The binder covered an extended surface of MORN repeat-containing protein 5 from Chlamydomonadales, running from the target's C-terminal strand across a face rich in aromatic side chains. A binder helix and strand met the C-terminal end, and a long binder loop lay along the aromatic face. All structures and outcomes described here were computed from models of the interface, not measured.

Target sequence: MAAVSTAPVDQPMSGNGKFYYPNGGVYHGEWKYLIKEPVTPEQEKKGKKPSKDDPPPPPPEPPKRVRHGIGKYIEGRFVYDGEFQEDAVSGFGKFSYPSGACYEGQWLNGLYNGNGKYSWPDGRSYEGAWVDNKMHGHGVFTDASGHKWEGDFHNGSGPGLTCDLR

Starting binder sequence: MKQLTEEELKKLAEKIIKEMKKIFPDAKIKAKLKYEDGIPFIRLRIFIPDLPSAISKPDRKYLFQ

In silico complex, binder last:
């Protein structure tokens, strides 16, 4: 017979589950409650006296569950599989497009950022550094014939990528 | 197999330049025939003055909040 806990039953602060969205999107993966640090009465009193005419403070909002950790979001043929940080696409993940294109790599707040690979359906690819959805830093572009163009990409410019044909 | 001849390298370079111009219409591409230990190769160098800023993600409201 399993031991019965005498502690109060607490609602779990994180888990793995499914979220459903109005447009038909579905998330399956890790989540957590978003916990905000409460303002203590001492902090409130120290700096800011309420006047007798101030409205009462609103009631506390219920805790919000956010996507956090490893998960998969599917909306039709758009698929993201990877990390979320407080509902943001952040960390390592793969986004697949209906065309067959995909991006696999690092993300920050919904943007390609860090090292990653974007692949076109026809076999072209870029693998390298990204800053805020832009190819930026060292990278290699592979054309449809498999030739590699390597060098530094800079915000709106590709100054001097090279490909040696042998 | 066989290493490419200078003429085969030139034809390959022309094909690649044409393909890259379709992807990056404003690119400038230089080709130089070079030799390494007597063996020919072509070095292509590309300058892309207005690289498309990012490959746009589609608007996926609930994914990209």
């Amino acid at each position: 017979m399993a031991a019965v806990s005498t502690a109060p039953v607490d609602q779990p602060m994180s888990g793995n589950g499914k979220f459903y969205y109005p447009n038909g999107g579905v998330y399956h993966g890790e989540w957590k409650y978003l916990i905000k640090e409460p303002v203590t009465p001492e902090q409130e009193k120290k700096g800011k006296k309420p006047s007798k005419d101030d409205p009462p403070p609103p009631p506390p909002e219920p805790p919000k569950r956010v996507r956090h950790g490893i998960g998969k979001y599917i909306e039709g043929r758009f698929v993201y599989d990877g990390e979320f940080q407080e509902d943001a696409v952040s960390g390592f993940g793969k986004f697949s497009y209906p065309s067959g294109a995909c991006y696999e790599g690092q993300w920050l707040n919904g943007l390609y950022n860090g090292n990653g690979k974007y692949s076109w359906p026809d076999g072209r690819s870029y693998e390298g550094a990204w800053v805020d959805n832009k190819m930026h830093g060292h990278g290699v572009f592979t054309d449809a014939s498999g030739h590699k163009w390597e060098g530094d990409f800079h915000n709106g410019s590709g100054p001097g990528l090279t490909c040696d044909l042998r | 197999m066989k290493q490419l001849t200078e003429e085969e390298l030139k034809k390959l370079a022309e094909k690649i330049i044409k393909e890259m111009k379709k992807i990056f219409p404003d690119a400038k591409i230089k080709a130089k025939l070079k030799y390494e230990d007597g063996i020919p190769f072509i070095r292509l160098r590309i300058f892309i003055p207005d690289l498309p800023s990012a490959i746009s993600k589609p608007d996926r409201k609930y994914l990209f909040q």

Each candidate was made from the best design so far, termed the incumbent, and compared with it. Applied to the starting binder, L51M+S56D was expected to enhance affinity greatly. In the loop, M51 kept the leucine's contacts, including target M135 and F153, and also reached target F141. Whereas S56 had only grazed target Y97, D56 rested against that ring and hydrogen-bonded to target S99. Either substitution could have supplied the gain, and both were carried forward.

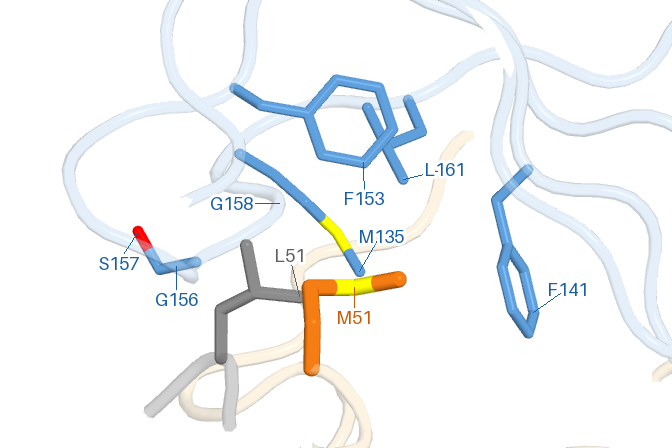
L51M near target M135, F141 and F153, with the old binder overlaid on the new pose (old side chain gray, new orange, target residues blue). Each close-up shows one of several predicted models, with close polar atoms joined by dashes; the text goes by what most predictions agree on, which may be fewer bonds.

The predicted effect of I55V was negative. This loop isoleucine had touched target N133, while the smaller valine lay against target Y112, Y118, W120 and W130. Those contacts did not explain the decline, although the backbone of binder A54 lost a hydrogen bond to target Y112. I55 was retained.

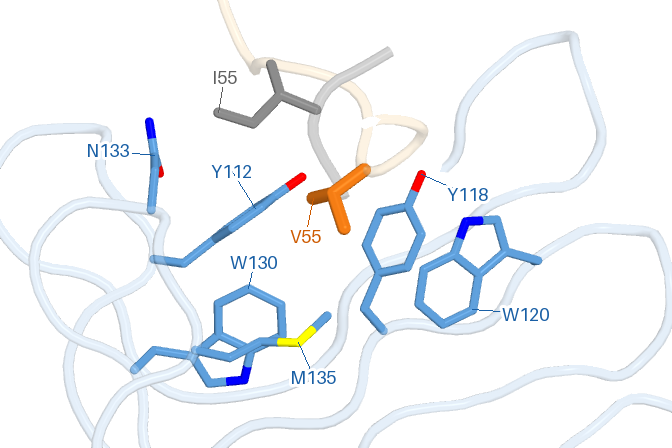
I55V among target Y112, Y118, W120, W130 and N133.

Y62S was disfavored by the calculation. Near the end of the loop, the tyrosine had covered target Y21, P22, N23 and Y73, with its backbone hydrogen-bonded to target R67. Serine made only marginal contact, probably being too small to span this patch, so the tyrosine stayed.

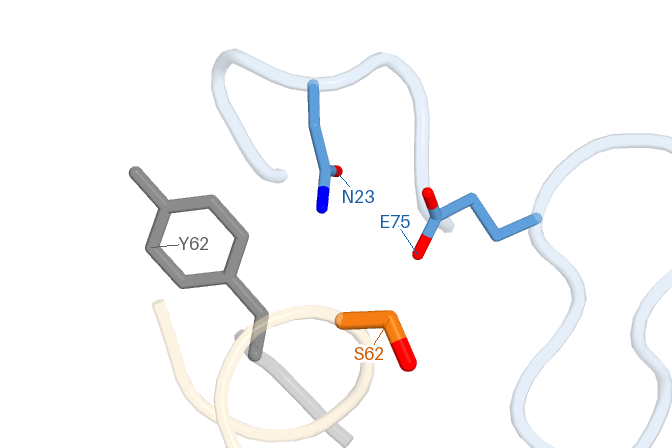
Y62S beside target N23 and E75, with the old binder overlaid on the new pose.

A13R+I16T was expected to reduce affinity sharply and was set aside. Helix position 13 scarcely reached target L165 with either side chain. T16 met the same target residues as I16 (H147, W149 and L165) but brought a hydroxyl and less bulk into largely nonpolar surroundings. That mismatch was a plausible cause, though neither substitution was tested alone.

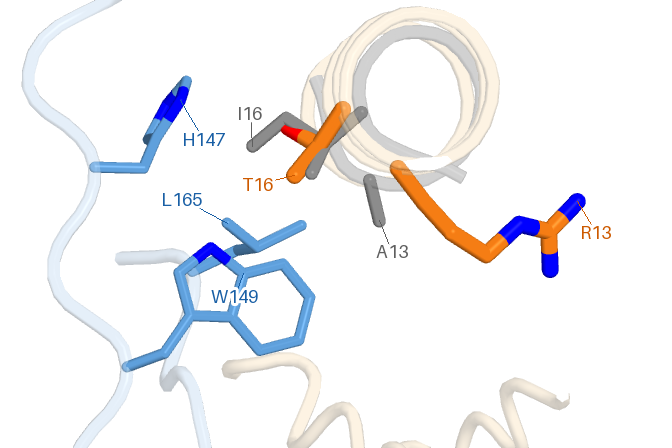
A13R+I16T with target H147, W149 and L165.

For I48F+L63K, the predicted effect was strongly negative, and the incumbent stood. Binder I48 had shared a backbone hydrogen bond with target G158, and binder L63 had nestled among target Y73, Y80, F84, V89 and F95. The candidate could not be placed reliably on the target, leaving its contacts unknown. Burying a charge at position 63 would probably be costly, but the larger ring at 48 might also have interfered.

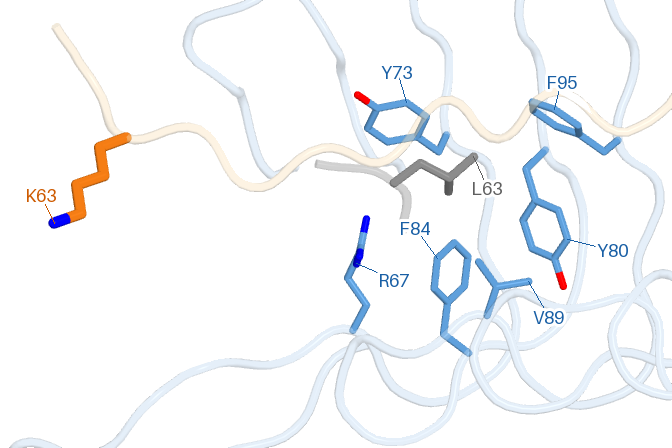
L63K among target Y73, Y80, F84, V89 and F95, with the candidate overlaid on the earlier design's pose.

The calculation heavily disfavored R45E+I48L, and neither change was kept. Strand position 45 reversed its charge and shifted contact from target G160 to T162, while L48 preserved the backbone bond to target G158. Further along, binder P52 and S53 lost their contacts with target W120 as binder I55 gained one. These rearrangements offered no clear explanation for so large a penalty.

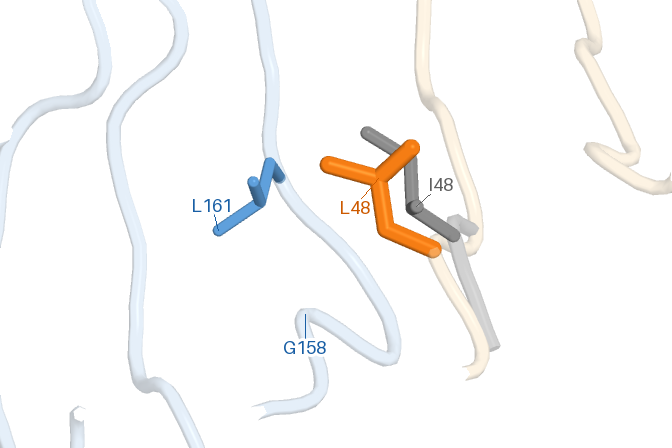
I48L next to target G158 and L161.

P52Y was expected to enhance affinity. The proline had sat against target W120, R124 and F141; the tyrosine instead lay along target N133 and K134 and formed a backbone hydrogen bond with target G156. Binder I55 gained contact with target Y112 and Y118, although binder M51 gave up some packing. Replacing proline frees a backbone NH and relaxes the chain, which may have let the loop settle better. P52Y joined L51M+S56D in the incumbent.

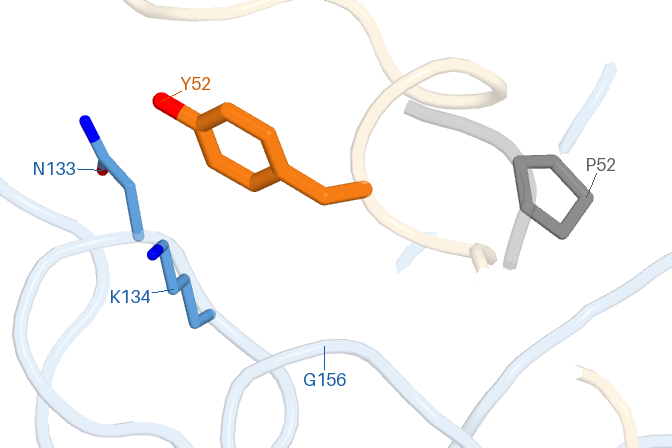
P52Y with target N133, K134 and G156, with the old binder overlaid on the new pose.

P58D had a negative predicted effect and was not adopted. This loop proline had fitted against target W107, Y112 and N133, whereas aspartate found no lasting partner. A compact nonpolar ring presumably suited the aromatic surface better than a carboxylate.

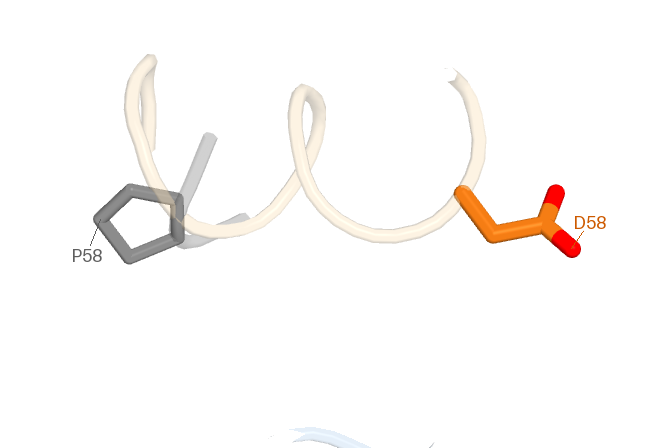
P58D, with the old binder overlaid on the new pose and no target residue near enough to draw.

F41H left predicted affinity essentially unchanged. On the binder strand, phenylalanine had touched target D164 and R166, and histidine kept only the latter. Binder L4 and E36 also lost their contacts with target R166, suggesting that these added little. The incumbent remained.

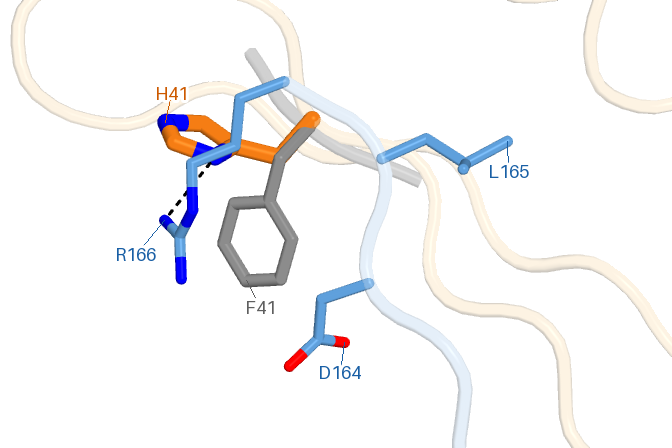
F41H alongside target D164, L165 and R166.

I46L+L63K was strongly disfavored by the calculation and was dropped. In the strand, L46 reproduced the isoleucine's packing with target W149 and L161 and its backbone bond to the latter. K63, however, abandoned the leucine's hydrophobic pocket and merely brushed target N109, and binder R60 lost its salt bridge to target E75. Both candidates containing L63K thus fared poorly, which implicated the lysine without isolating it.

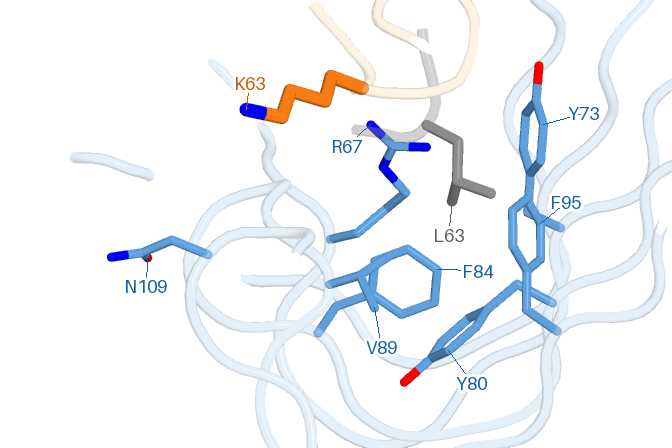
L63K with target Y73, Y80, F84, V89, F95 and N109.

The predicted effect of F41V+L44I was neutral, so the incumbent was kept. V41 still touched target D164 and R166. Like the leucine before it, I44 contacted target W149 and L165 and paired through its backbone with target C163. Both replacements are β-branched and nonpolar, which probably made them easy fits for this strand.

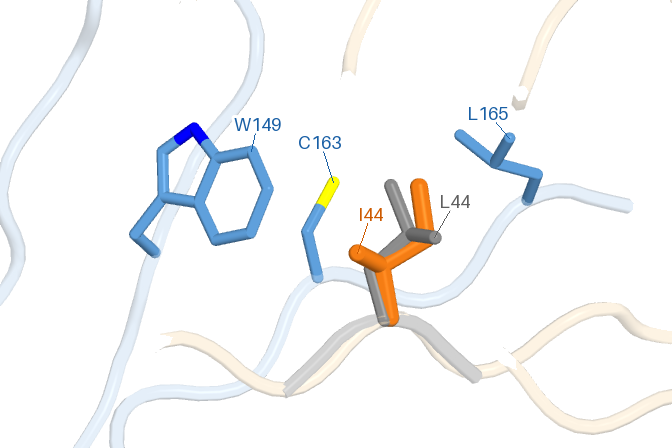
L44I against target W149, C163 and L165.

L4M+F41D was neither favored nor disfavored by the calculation and was not carried forward. Near the binder's N terminus, M4 largely lost the leucine's contact with target R166, while D41 replaced aromatic packing with a salt bridge to that arginine. The effects may have cancelled, or both may have been small.

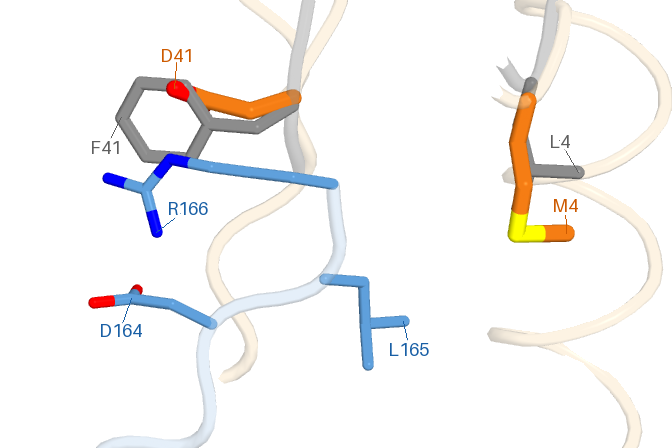
L4M+F41D near target D164, L165 and R166.

With E36Q, no appreciable change in affinity was expected. A salt bridge from the binder's first strand to target R166 became a hydrogen bond, so the charge appeared dispensable. E36 stayed in place.

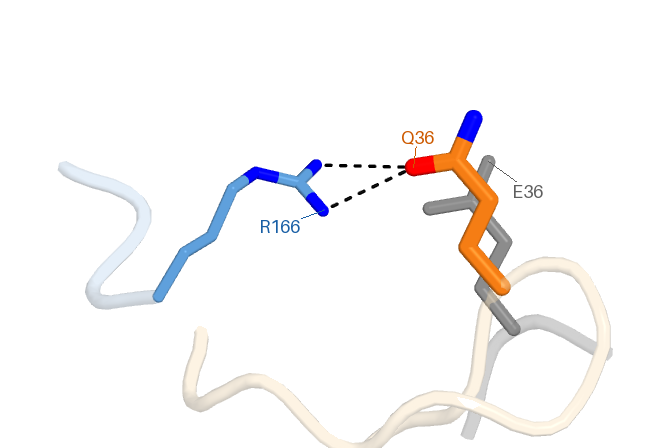
E36Q facing target R166.

D50L+F64D was expected to reduce affinity substantially, and the incumbent held. Loop position 50 went from slight contact with target G156 to none that persisted. Binder F64 had rested on target V89, F95, W107 and G110, whereas D64 had no stable partner, and the salt bridge from binder R60 to target E75 disappeared. Loss of the aromatic anchor was the likelier cause, although D50L could not be excluded.

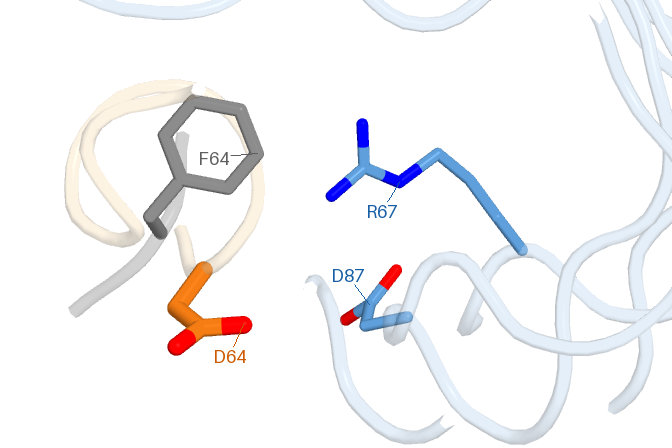
F64D near target R67 and D87, with the old binder overlaid on the new pose.

L9Y made little difference to predicted affinity and was not taken up. The helix leucine had touched target L165 and R166, and tyrosine reached only the arginine. Binder R43 also came close to that like charge, with no evident net cost.

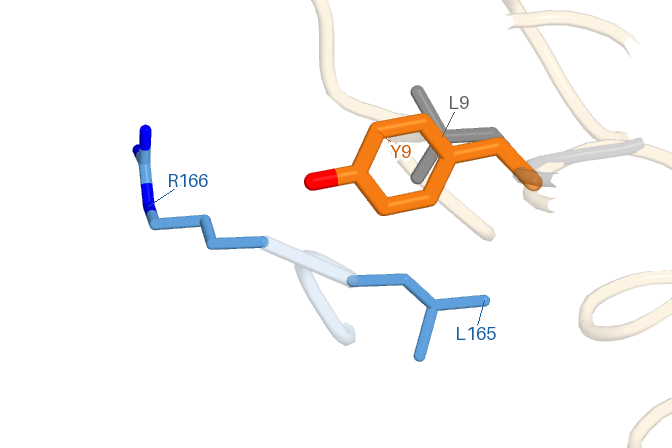
L9Y beside target L165 and R166.

For E19Q+F47V, the predicted effect was negligible, leaving the incumbent unchanged. In the helix, Q19 lost the glutamate's hydrogen bond to target S145. In the strand, V47 maintained contact with target P159, suggesting that a full aromatic ring was unnecessary there.

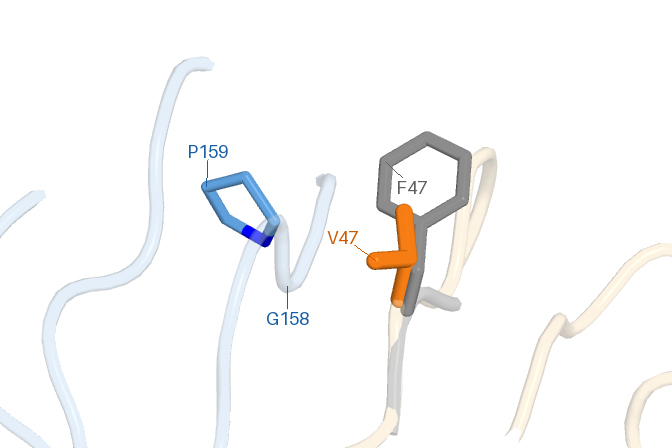
F47V with target G158 and P159.

The best design overall was L51M+P52Y+S56D, which the calculation strongly favored over the starting binder.

Final binder sequence: MKQLTEEELKKLAEKIIKEMKKIFPDAKIKAKLKYEDGIPFIRLRIFIPDMYSAIDKPDRKYLFQ

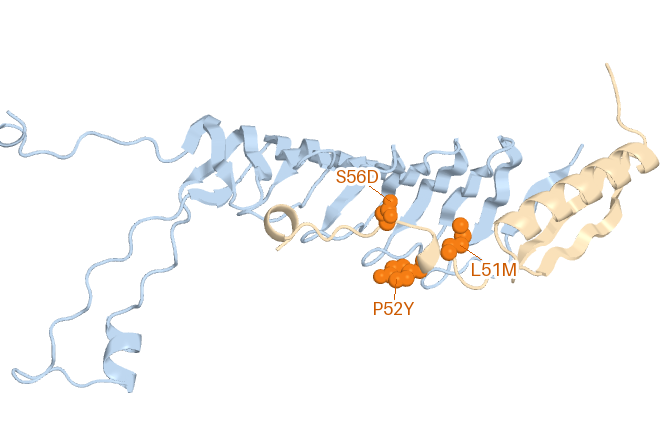
The final complex, with the target pale blue, the binder pale orange and the side chains of L51M+P52Y+S56D as orange spheres.

Taken together, the predictions favored a binder that paired its backbone with the target's C-terminal strand and set nonpolar side chains (binder I16, L44 and I46) around target W149. Along the aromatic face, they favored a loop with isoleucine at 55, proline at 58 and tyrosine at both 52 and 62. Evidence from paired substitutions also supported M51 together with a hydrogen-bonding D56, and hydrophobic anchors at 63 and 64. Binder positions 4, 9, 36 and 41, all near target R166, tolerated the changes tried, as did 19 and 47. The changes to avoid, by these predictions, were shrinking the loop's packing residues or making them charged, along with the pairs A13R+I16T and R45E+I48L.